# Fitting a nanobody to a lupin knottin

How does a binder cover greasy side chains while accommodating the polar and charged ones right beside them? That is the problem posed by this target, a knottin from Lupinus classed with the scorpion toxins. The binder is a nanobody, numbered sequentially along its chain, as is the target. Nothing here has been measured: structures and outcomes alike come from computational prediction.

Target sequence: MAEAFVKKMTLFIVVTLLVWKIQPAECNALNYPLSPCSQPDCMDNCKRILRELYIIGFCANISSCICIYI

Starting nanobody: QVQLQESGGGLVQPGGSLRLSCAASGSISGILAMGWYRQDPGKGRELVALIFNSGTLIYAGSVKGRFTISRDNAKNTVYLEMSSLKPEDTAVYYCNAIRGTSSGGVEDFWGQGTQVTVSS

Modelled complex:
Amino acid sequence: MAEAFVKKMTLFIVVTLLVWKIQPAECNALNYPLSPCSQPDCMDNCKRILRELYIIGFCANISSCICIYI
Amino acid sequence: QVQLQESGGGLVQPGGSLRLSCAASGSISGILAMGWYRQDPGKGRELVALIFNSGTLIYAGSVKGRFTISRDNAKNTVYLEMSSLKPEDTAVYYCNAIRGTSSGGVEDFWGQGTQVTVSS
């Protein structure tokens, strides 16, 4: 019982550590004023500005657009 | 209406340097960012570098560490210092200004383009 639990926890810890050694993609954020902000406008603007670097765009609030890019 | 006057392109050998300039005039209020895109024949324009009013700088990964964008606010002029130029940097470079619109979009203004050719 205790030995099987320790092995299971050790396996989870090792697997978790191995997953974290996979480098995450580097992402950057641009925050710019857009008033009013709508999801379609923010997304379209982010795509036009960032071109091939674009990942996603979304409104932070009614007056702010966030673009995520590589 | 925004007018963009580009200068500074040309032919240079690999490893060389060039400085591009772009002066903005006309209805320049509301401009959020200025910078440079480049285009190979038959392809779309790709981002090279932008400088935002906030001071935020954006570079394409292929030019980071080699190109530097800067702005002179008194002259409404942006500069692109290009160093360690490679043949793959050969393109038409377009100055761009981005202005927010009242309808929630952005509006692009473009220069005529200047050819940069990196060849031995």
């Amino acid at each position: 019982m205790a030995e099987a639990f320790v092995k299971k926890m050790t396996l989870f810890i090792v697997v978790t550590l191995l997953v974290w050694k996979i480098q995450p993609a580097e992402c950057n954020a641009l925050n710019y004023p857009l008033s009013p902000c709508s999801q379609p406008d923010c997304m379209d603007n982010c795509k036009r500005i960032l071109r091939e670097l674009y990942i996603i765009g979304f409104c932070a609030n009614i007056s702010s657009c966030i673009c995520i890019y590589i | 209406q925004v007018q963009l006057q580009e200068s500074g392109g040309g032919l240079v050998q690999p490893g060389g340097s060039l400085r591009l300039s772009c002066a903005a005039s006309g209805s320049i209020s509301g401009i959020l960012a200025m910078g440079w895109y480049r285009q190979d024949p038959g392809k779309g324009r790709e981002l090279v570098a932008l400088i935002f009013n906030s001071g935020t700088l954006i570079y394409a990964g292929s030019v980071k560490g080699r190109f530097t964008i800067s702005r002179d606010n008194a002259k409404n002029t942006v500069y692109l210092e290009m160093s360690s130029l490679k043949p793959e940097d050969t393109a038409v470079y377009y100055c761009n200004a981005i202005r927010g619109t009242s309808s929630g979009g952005v509006e692009d203004f473009w220069g005529q383009g200047t050819q940069v050719t990196v060849s031995s």

The site combines a helix, carrying N45, R48, I49 and L50, with strands that present L30, Y32, P33 and Y69. Each design modifies the best design so far and is compared with it.

## Around the CDR loops

Is Y59R+I98V a predicted upgrade or downgrade for binding? A downgrade. In CDR2, Y59 only grazes the target's L53, while I98 in CDR3 rests against the target's I49. The variant cannot be placed reliably, and either the added charge or the shortened side chain could be responsible.

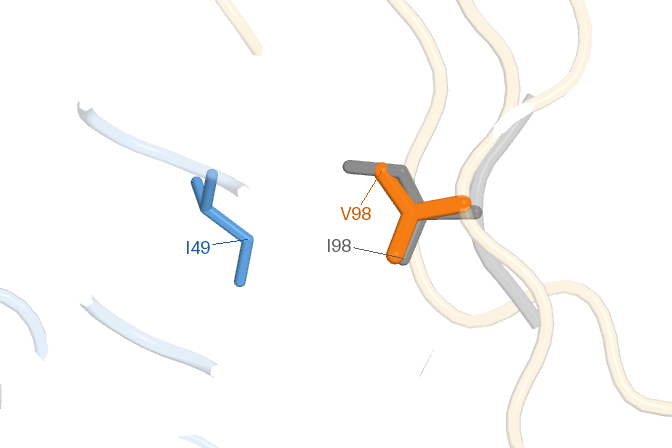
I98V beside the target's I49, with the old side chain in gray, the new one in orange and target residues in blue. Throughout, dashed lines are the polar contacts of just the one model drawn; a bond that most other predictions lack is treated as absent in the text.

Would you expect L32G to make a better or a worse binder? A worse one, by prediction. The CDR1 leucine lies against the target's Y32, and with glycine no dependable binding arrangement emerges. Glycine removes the side chain and loosens the backbone, and either could matter.

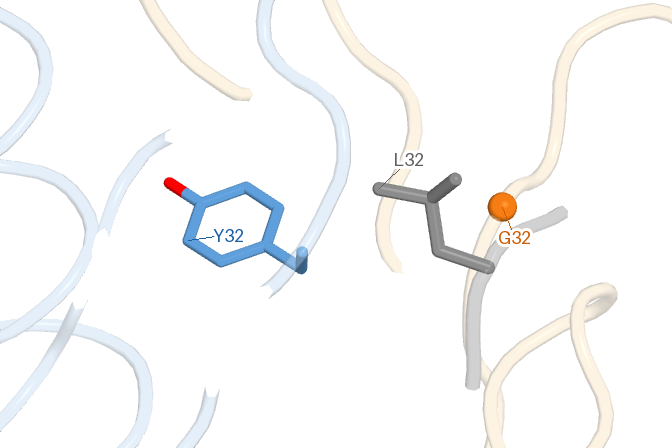
L32G with the target's Y32.

Is the S103N variant predicted to hold the target as well as before? Yes, about as well. Serine and asparagine at this CDR3 position both just brush the target's D41, so there seems little to gain or lose. The starting design stays.

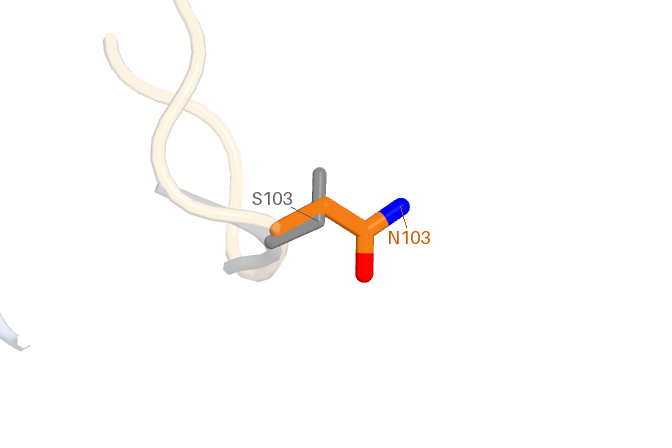
S103N, with no target residue near enough to be drawn.

Does F52L weaken the predicted binding? Yes, it does. The CDR2 phenylalanine presses against the target's L30, and the leucine variant finds no convincing fit. Both side chains are hydrophobic, which suggests that the ring's size or flat shape matters here.

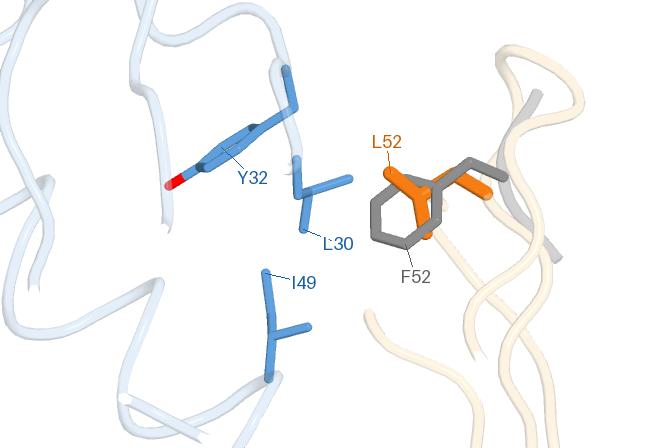
F52L among the target's L30, Y32 and I49.

## CDR3 and the helix

Where does V106I belong: stronger predicted binding, weaker, or no change? Much stronger. In CDR3, valine touches the target's N45 and makes backbone hydrogen bonds to N45 and R48. Isoleucine keeps the bond to R48 and nestles against N45, R48 and I49. Its extra carbon probably covers more of the helix, although the binder's I98 loses contact with I49. V106I is carried forward.

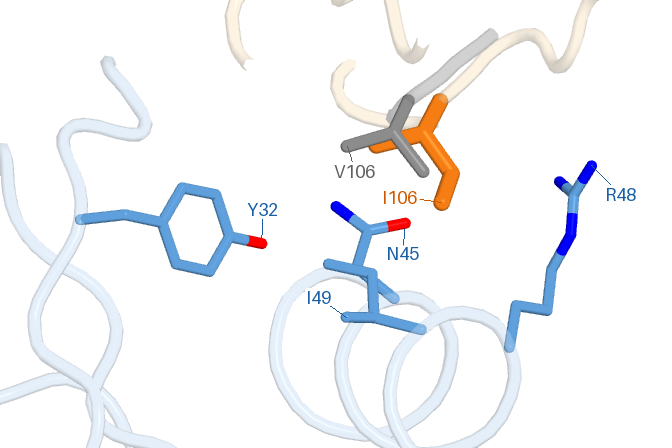
V106I with the target's Y32, N45, R48 and I49.

Is F52L+G105S an upgrade or a downgrade in the prediction? A large downgrade, with no trustworthy placement. The binder's F52 now spans the target's L30 and Y32, whereas G105 in CDR3 merely skims the target's N45. Since F52L already hurt alone, it is the likelier cause.

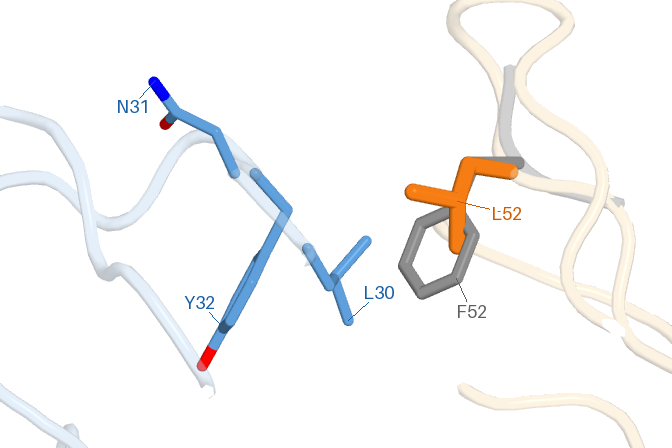
F52L, laid onto the earlier design's pose, with the target's L30, N31 and Y32.

Does G105S alone make a better or a worse predicted binder? Neither; it stays comparable and is not kept. Serine skims the target's N45 as glycine does, and the binder's I98 regains the target's I49. This points further to F52L as the trouble in the previous pair.

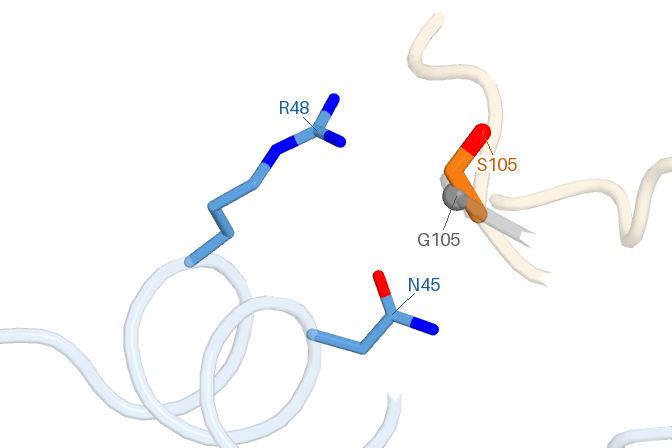
G105S near the target's N45 and R48.

Is I106F+D108H expected to hold on as well as before? No, far less well. These CDR3 replacements remove both the isoleucine fitted to the helix and the aspartate that forms a salt bridge with the target's R48. The variant has no reliable position. A bulky ring might crowd the helix, and histidine lacks the negative charge, but their effects cannot be separated.

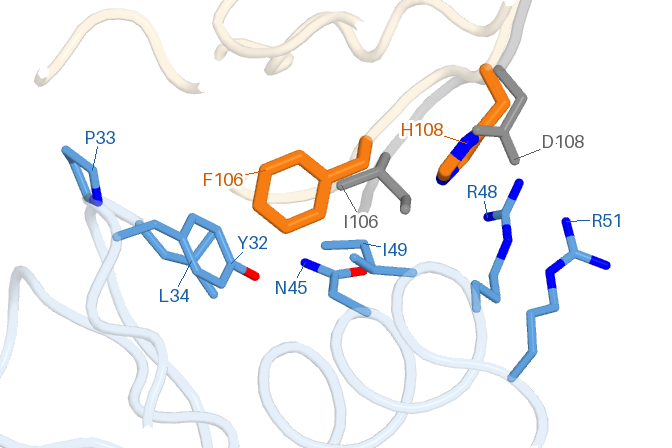
I106F+D108H, laid onto the earlier design's pose, with target residues including N45, R48 and I49.

## CDR2 and the hydrophobic patch

Does I58V make the binder weaker in the prediction? No; stronger, in fact. The CDR2 isoleucine contacts the target's L30, L50 and Y69. Valine keeps L30 and Y69 but lets go of L50, while the binder's I98 returns to the target's I49. Perhaps the shorter side chain lets the surfaces settle together more easily. I58V joins V106I in the best design so far.

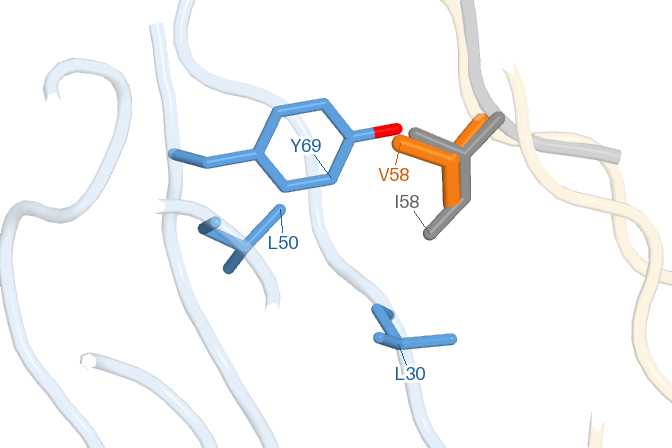
I58V with the target's L30, L50 and Y69.

Is F52G+G105D predicted to bind more strongly, more weakly or the same? Much more weakly, with no credible arrangement. Glycine strips away the ring covering the target's L30 and Y32, and aspartate adds charge near the target's N45. The missing ring is a plausible cause, though neither replacement is tried alone.

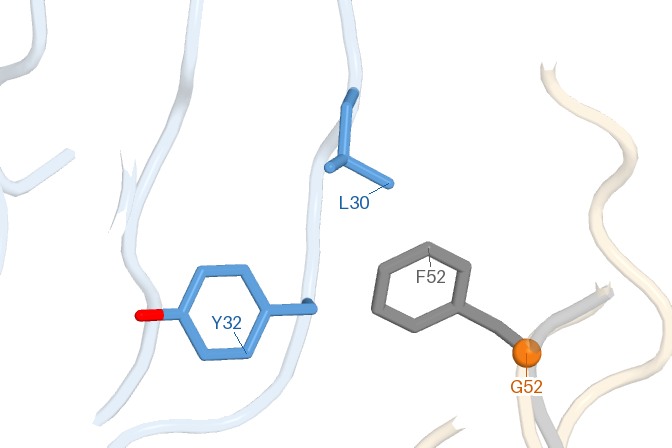
F52G, laid onto the earlier design's pose, with the target's L30 and Y32.

Is F52L+I98T an upgrade or a downgrade for modelled binding? A steep downgrade, and the complex is again uncertain. The ring over the target's L30 and Y32 goes, and a smaller, polar threonine replaces the isoleucine beside the target's I49. Because F52L is harmful by itself, this says little about threonine.

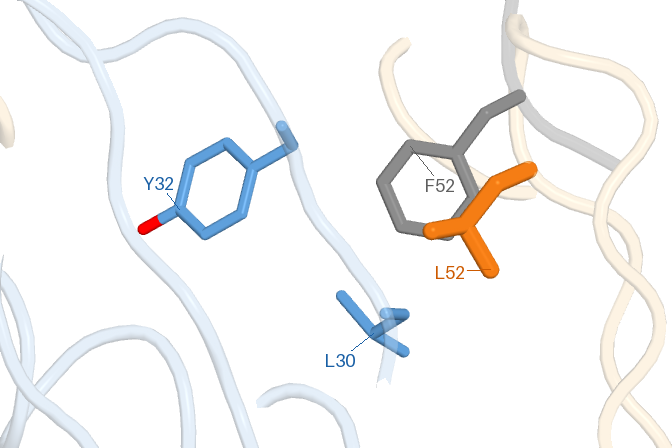
F52L beside the target's L30 and Y32.

## CDR3 between helix and strand

Would G104R give a better or a worse binder? Worse, the prediction says. Arginine keeps this CDR3 position's backbone hydrogen bond to the target's N45. However, the binder's L32 leaves the target's Y32, and I106 loses its backbone bond to the target's R48. The long side chain may be shifting the fit elsewhere.

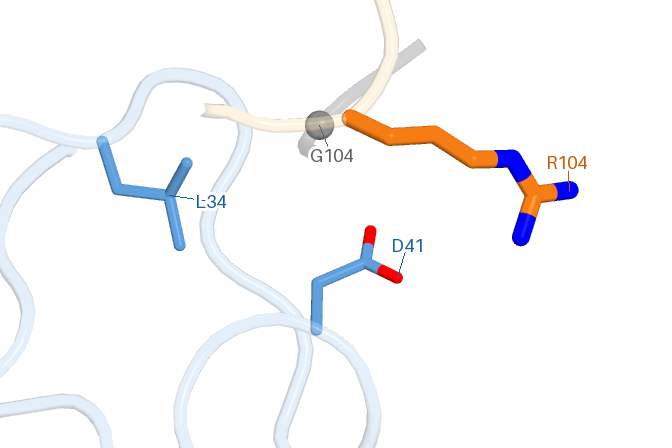
G104R with the target's L34 and D41.

Does F52L+I106Y keep its predicted grip on the target? No, it holds far less well and cannot be placed with confidence. The ring facing the target's L30 and Y32 is lost, and a large tyrosine replaces the isoleucine against the helix. With F52L present, tyrosine's own effect remains unknown.

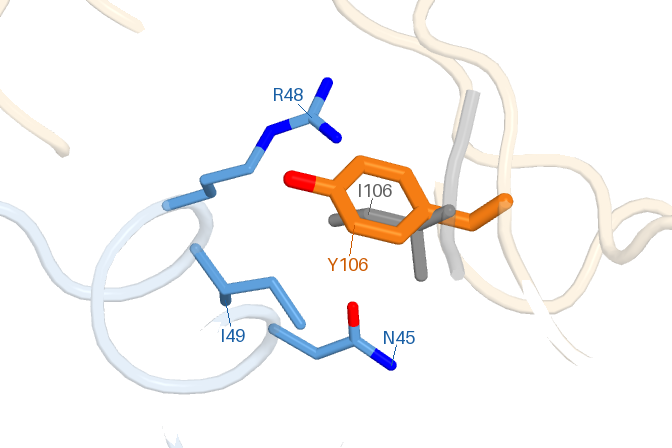
I106Y, laid onto the earlier design's pose, with the target's N45, R48 and I49.

Is I106H expected to weaken binding? Yes. Histidine hydrogen-bonds to the target's Y32 and N45 and leans against those residues and R48, but gives up I49 and the backbone bond to R48. The binder's L32 also slides from the target's Y32 to P33. The new polar bonds apparently do not repay the loss of isoleucine's fit.

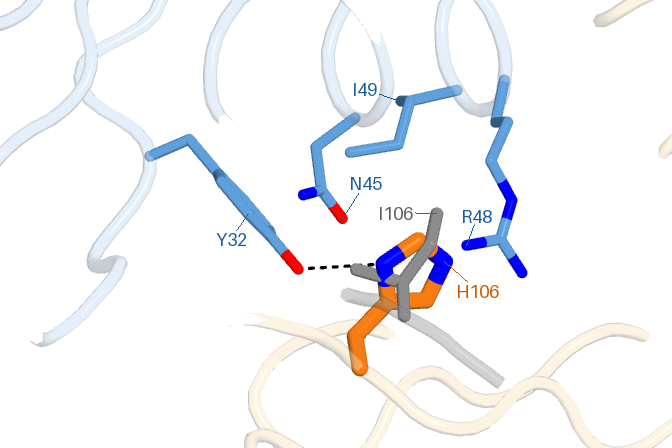
I106H with the target's Y32, N45, R48 and I49.

How would you sort I98D+G105Q: stronger, weaker or unchanged in predicted binding? Stronger. Aspartate trades contact with the target's I49 for a salt bridge to R48, and both touches and hydrogen-bonds to the target's Y32. Glutamine at 105 makes no lasting contact.

Elsewhere, the binder's framework Y37 picks up I49, and T101 in CDR3 hydrogen-bonds to N45. The binder's G104 and I106 release N45, and its L47 leaves the target's L53. Aspartate suits an arginine and a tyrosine hydroxyl, making it the natural explanation, but glutamine could be helping to reshape the loop. Both replacements are carried forward.

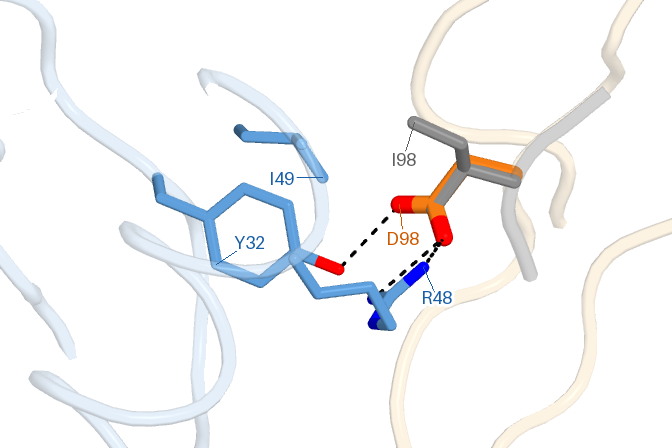
I98D with the target's Y32, R48 and I49.

## CDR1 and CDR2 against the strands

Is L32R+F52Y a predicted upgrade or downgrade? A large downgrade. Where leucine simply touches the target's Y32, arginine lies along Y32 and P33 and hydrogen-bonds to Y32 and the P33 backbone. The binder's new Y52 keeps the target's L30 but loses Y32. Although I106 regains the target's N45, the binder's T101 loses its bond to that residue, and D98 stops pressing against Y32. Either replacement could be disturbing CDR3.

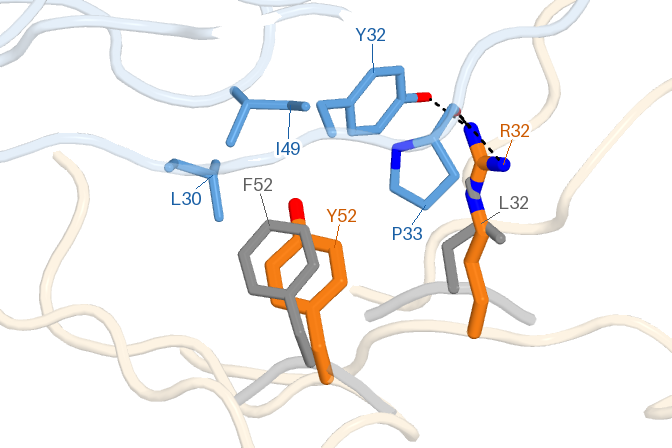
L32R+F52Y with the target's L30, Y32, P33 and I49.

Does L32D make a better or a worse binder in the prediction? A worse one. Aspartate touches the target's P33 instead of Y32. The binder's L47 regains the target's L53, but T101 loses its hydrogen bond to the target's N45. Together with the glycine result, this suggests that position 32 needs a hydrophobic side chain that reaches the tyrosine ring.

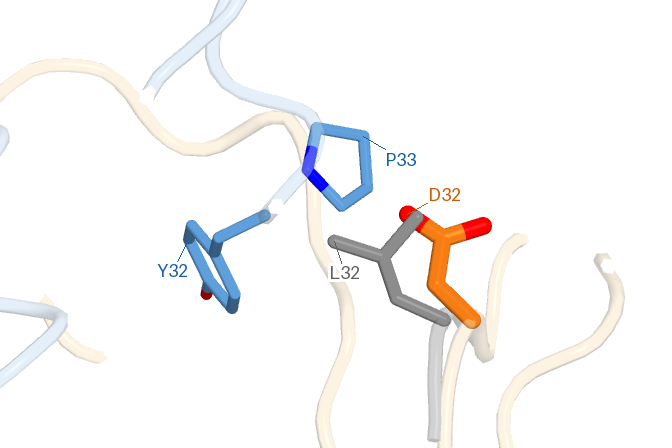
L32D with the target's Y32 and P33.

Is the V58M variant expected to hold on as well as before? No, much less well. Valine by now touches only the target's Y69, and methionine reaches L50 as well. Meanwhile the binder's D98 no longer presses against the target's Y32, and T101 loses its bond to N45. As with isoleucine, a side chain long enough to reach L50 may keep the rest of the binder from seating well.

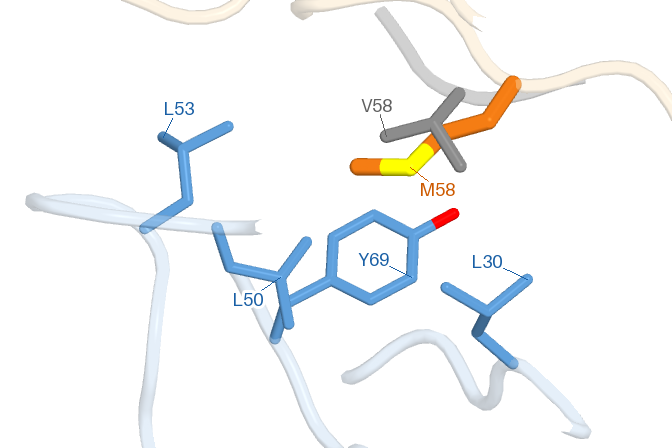
V58M with the target's L30, L50, L53 and Y69.

## What this target wants

The best design overall is I58V+I98D+G105Q+V106I. It is predicted to bind far better than the starting nanobody, with moderate confidence in the modelled interface.

Final nanobody: QVQLQESGGGLVQPGGSLRLSCAASGSISGILAMGWYRQDPGKGRELVALIFNSGTLVYAGSVKGRFTISRDNAKNTVYLEMSSLKPEDTAVYYCNADRGTSSGQIEDFWGQGTQVTVSS

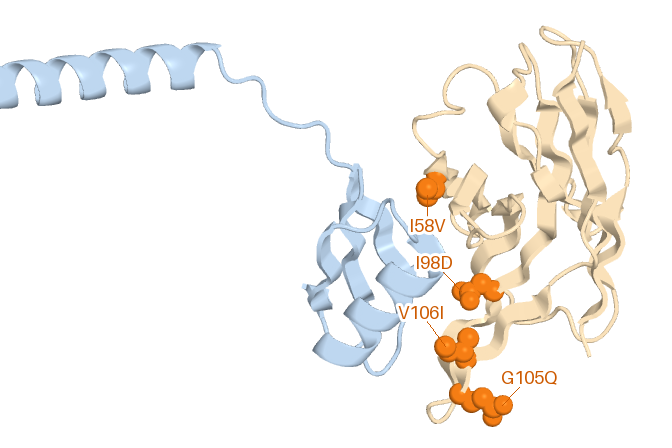
The whole final complex, with the target in pale blue, the binder in pale orange and the side chains that differ from the start as orange spheres.

Against the target's strands, the predictions favor hydrophobic side chains of the right size: the binder's L32 on Y32, its F52 across L30 and Y32, and a compact V58 against Y69.

Along the helix, they favor isoleucine at binder position 106, with D98 and D108 pairing with the target's R48 and T101 bonding to N45. Neither aspartate is varied alone, and the gain with D98 comes in company with Q105. The framework's Y37 and L47, never varied, cover the target's I49, R51 and L50. Binder positions 103 and 105 tolerate the small polar replacements tried alone there.

The predictions argue against glycine or aspartate at binder position 32, losing the ring at 52, lengthening 58, arginine at 104 and histidine at 106. Above all, they favor a replacement that fits with its neighbors over one that adds local contacts while loosening the rest of the interface.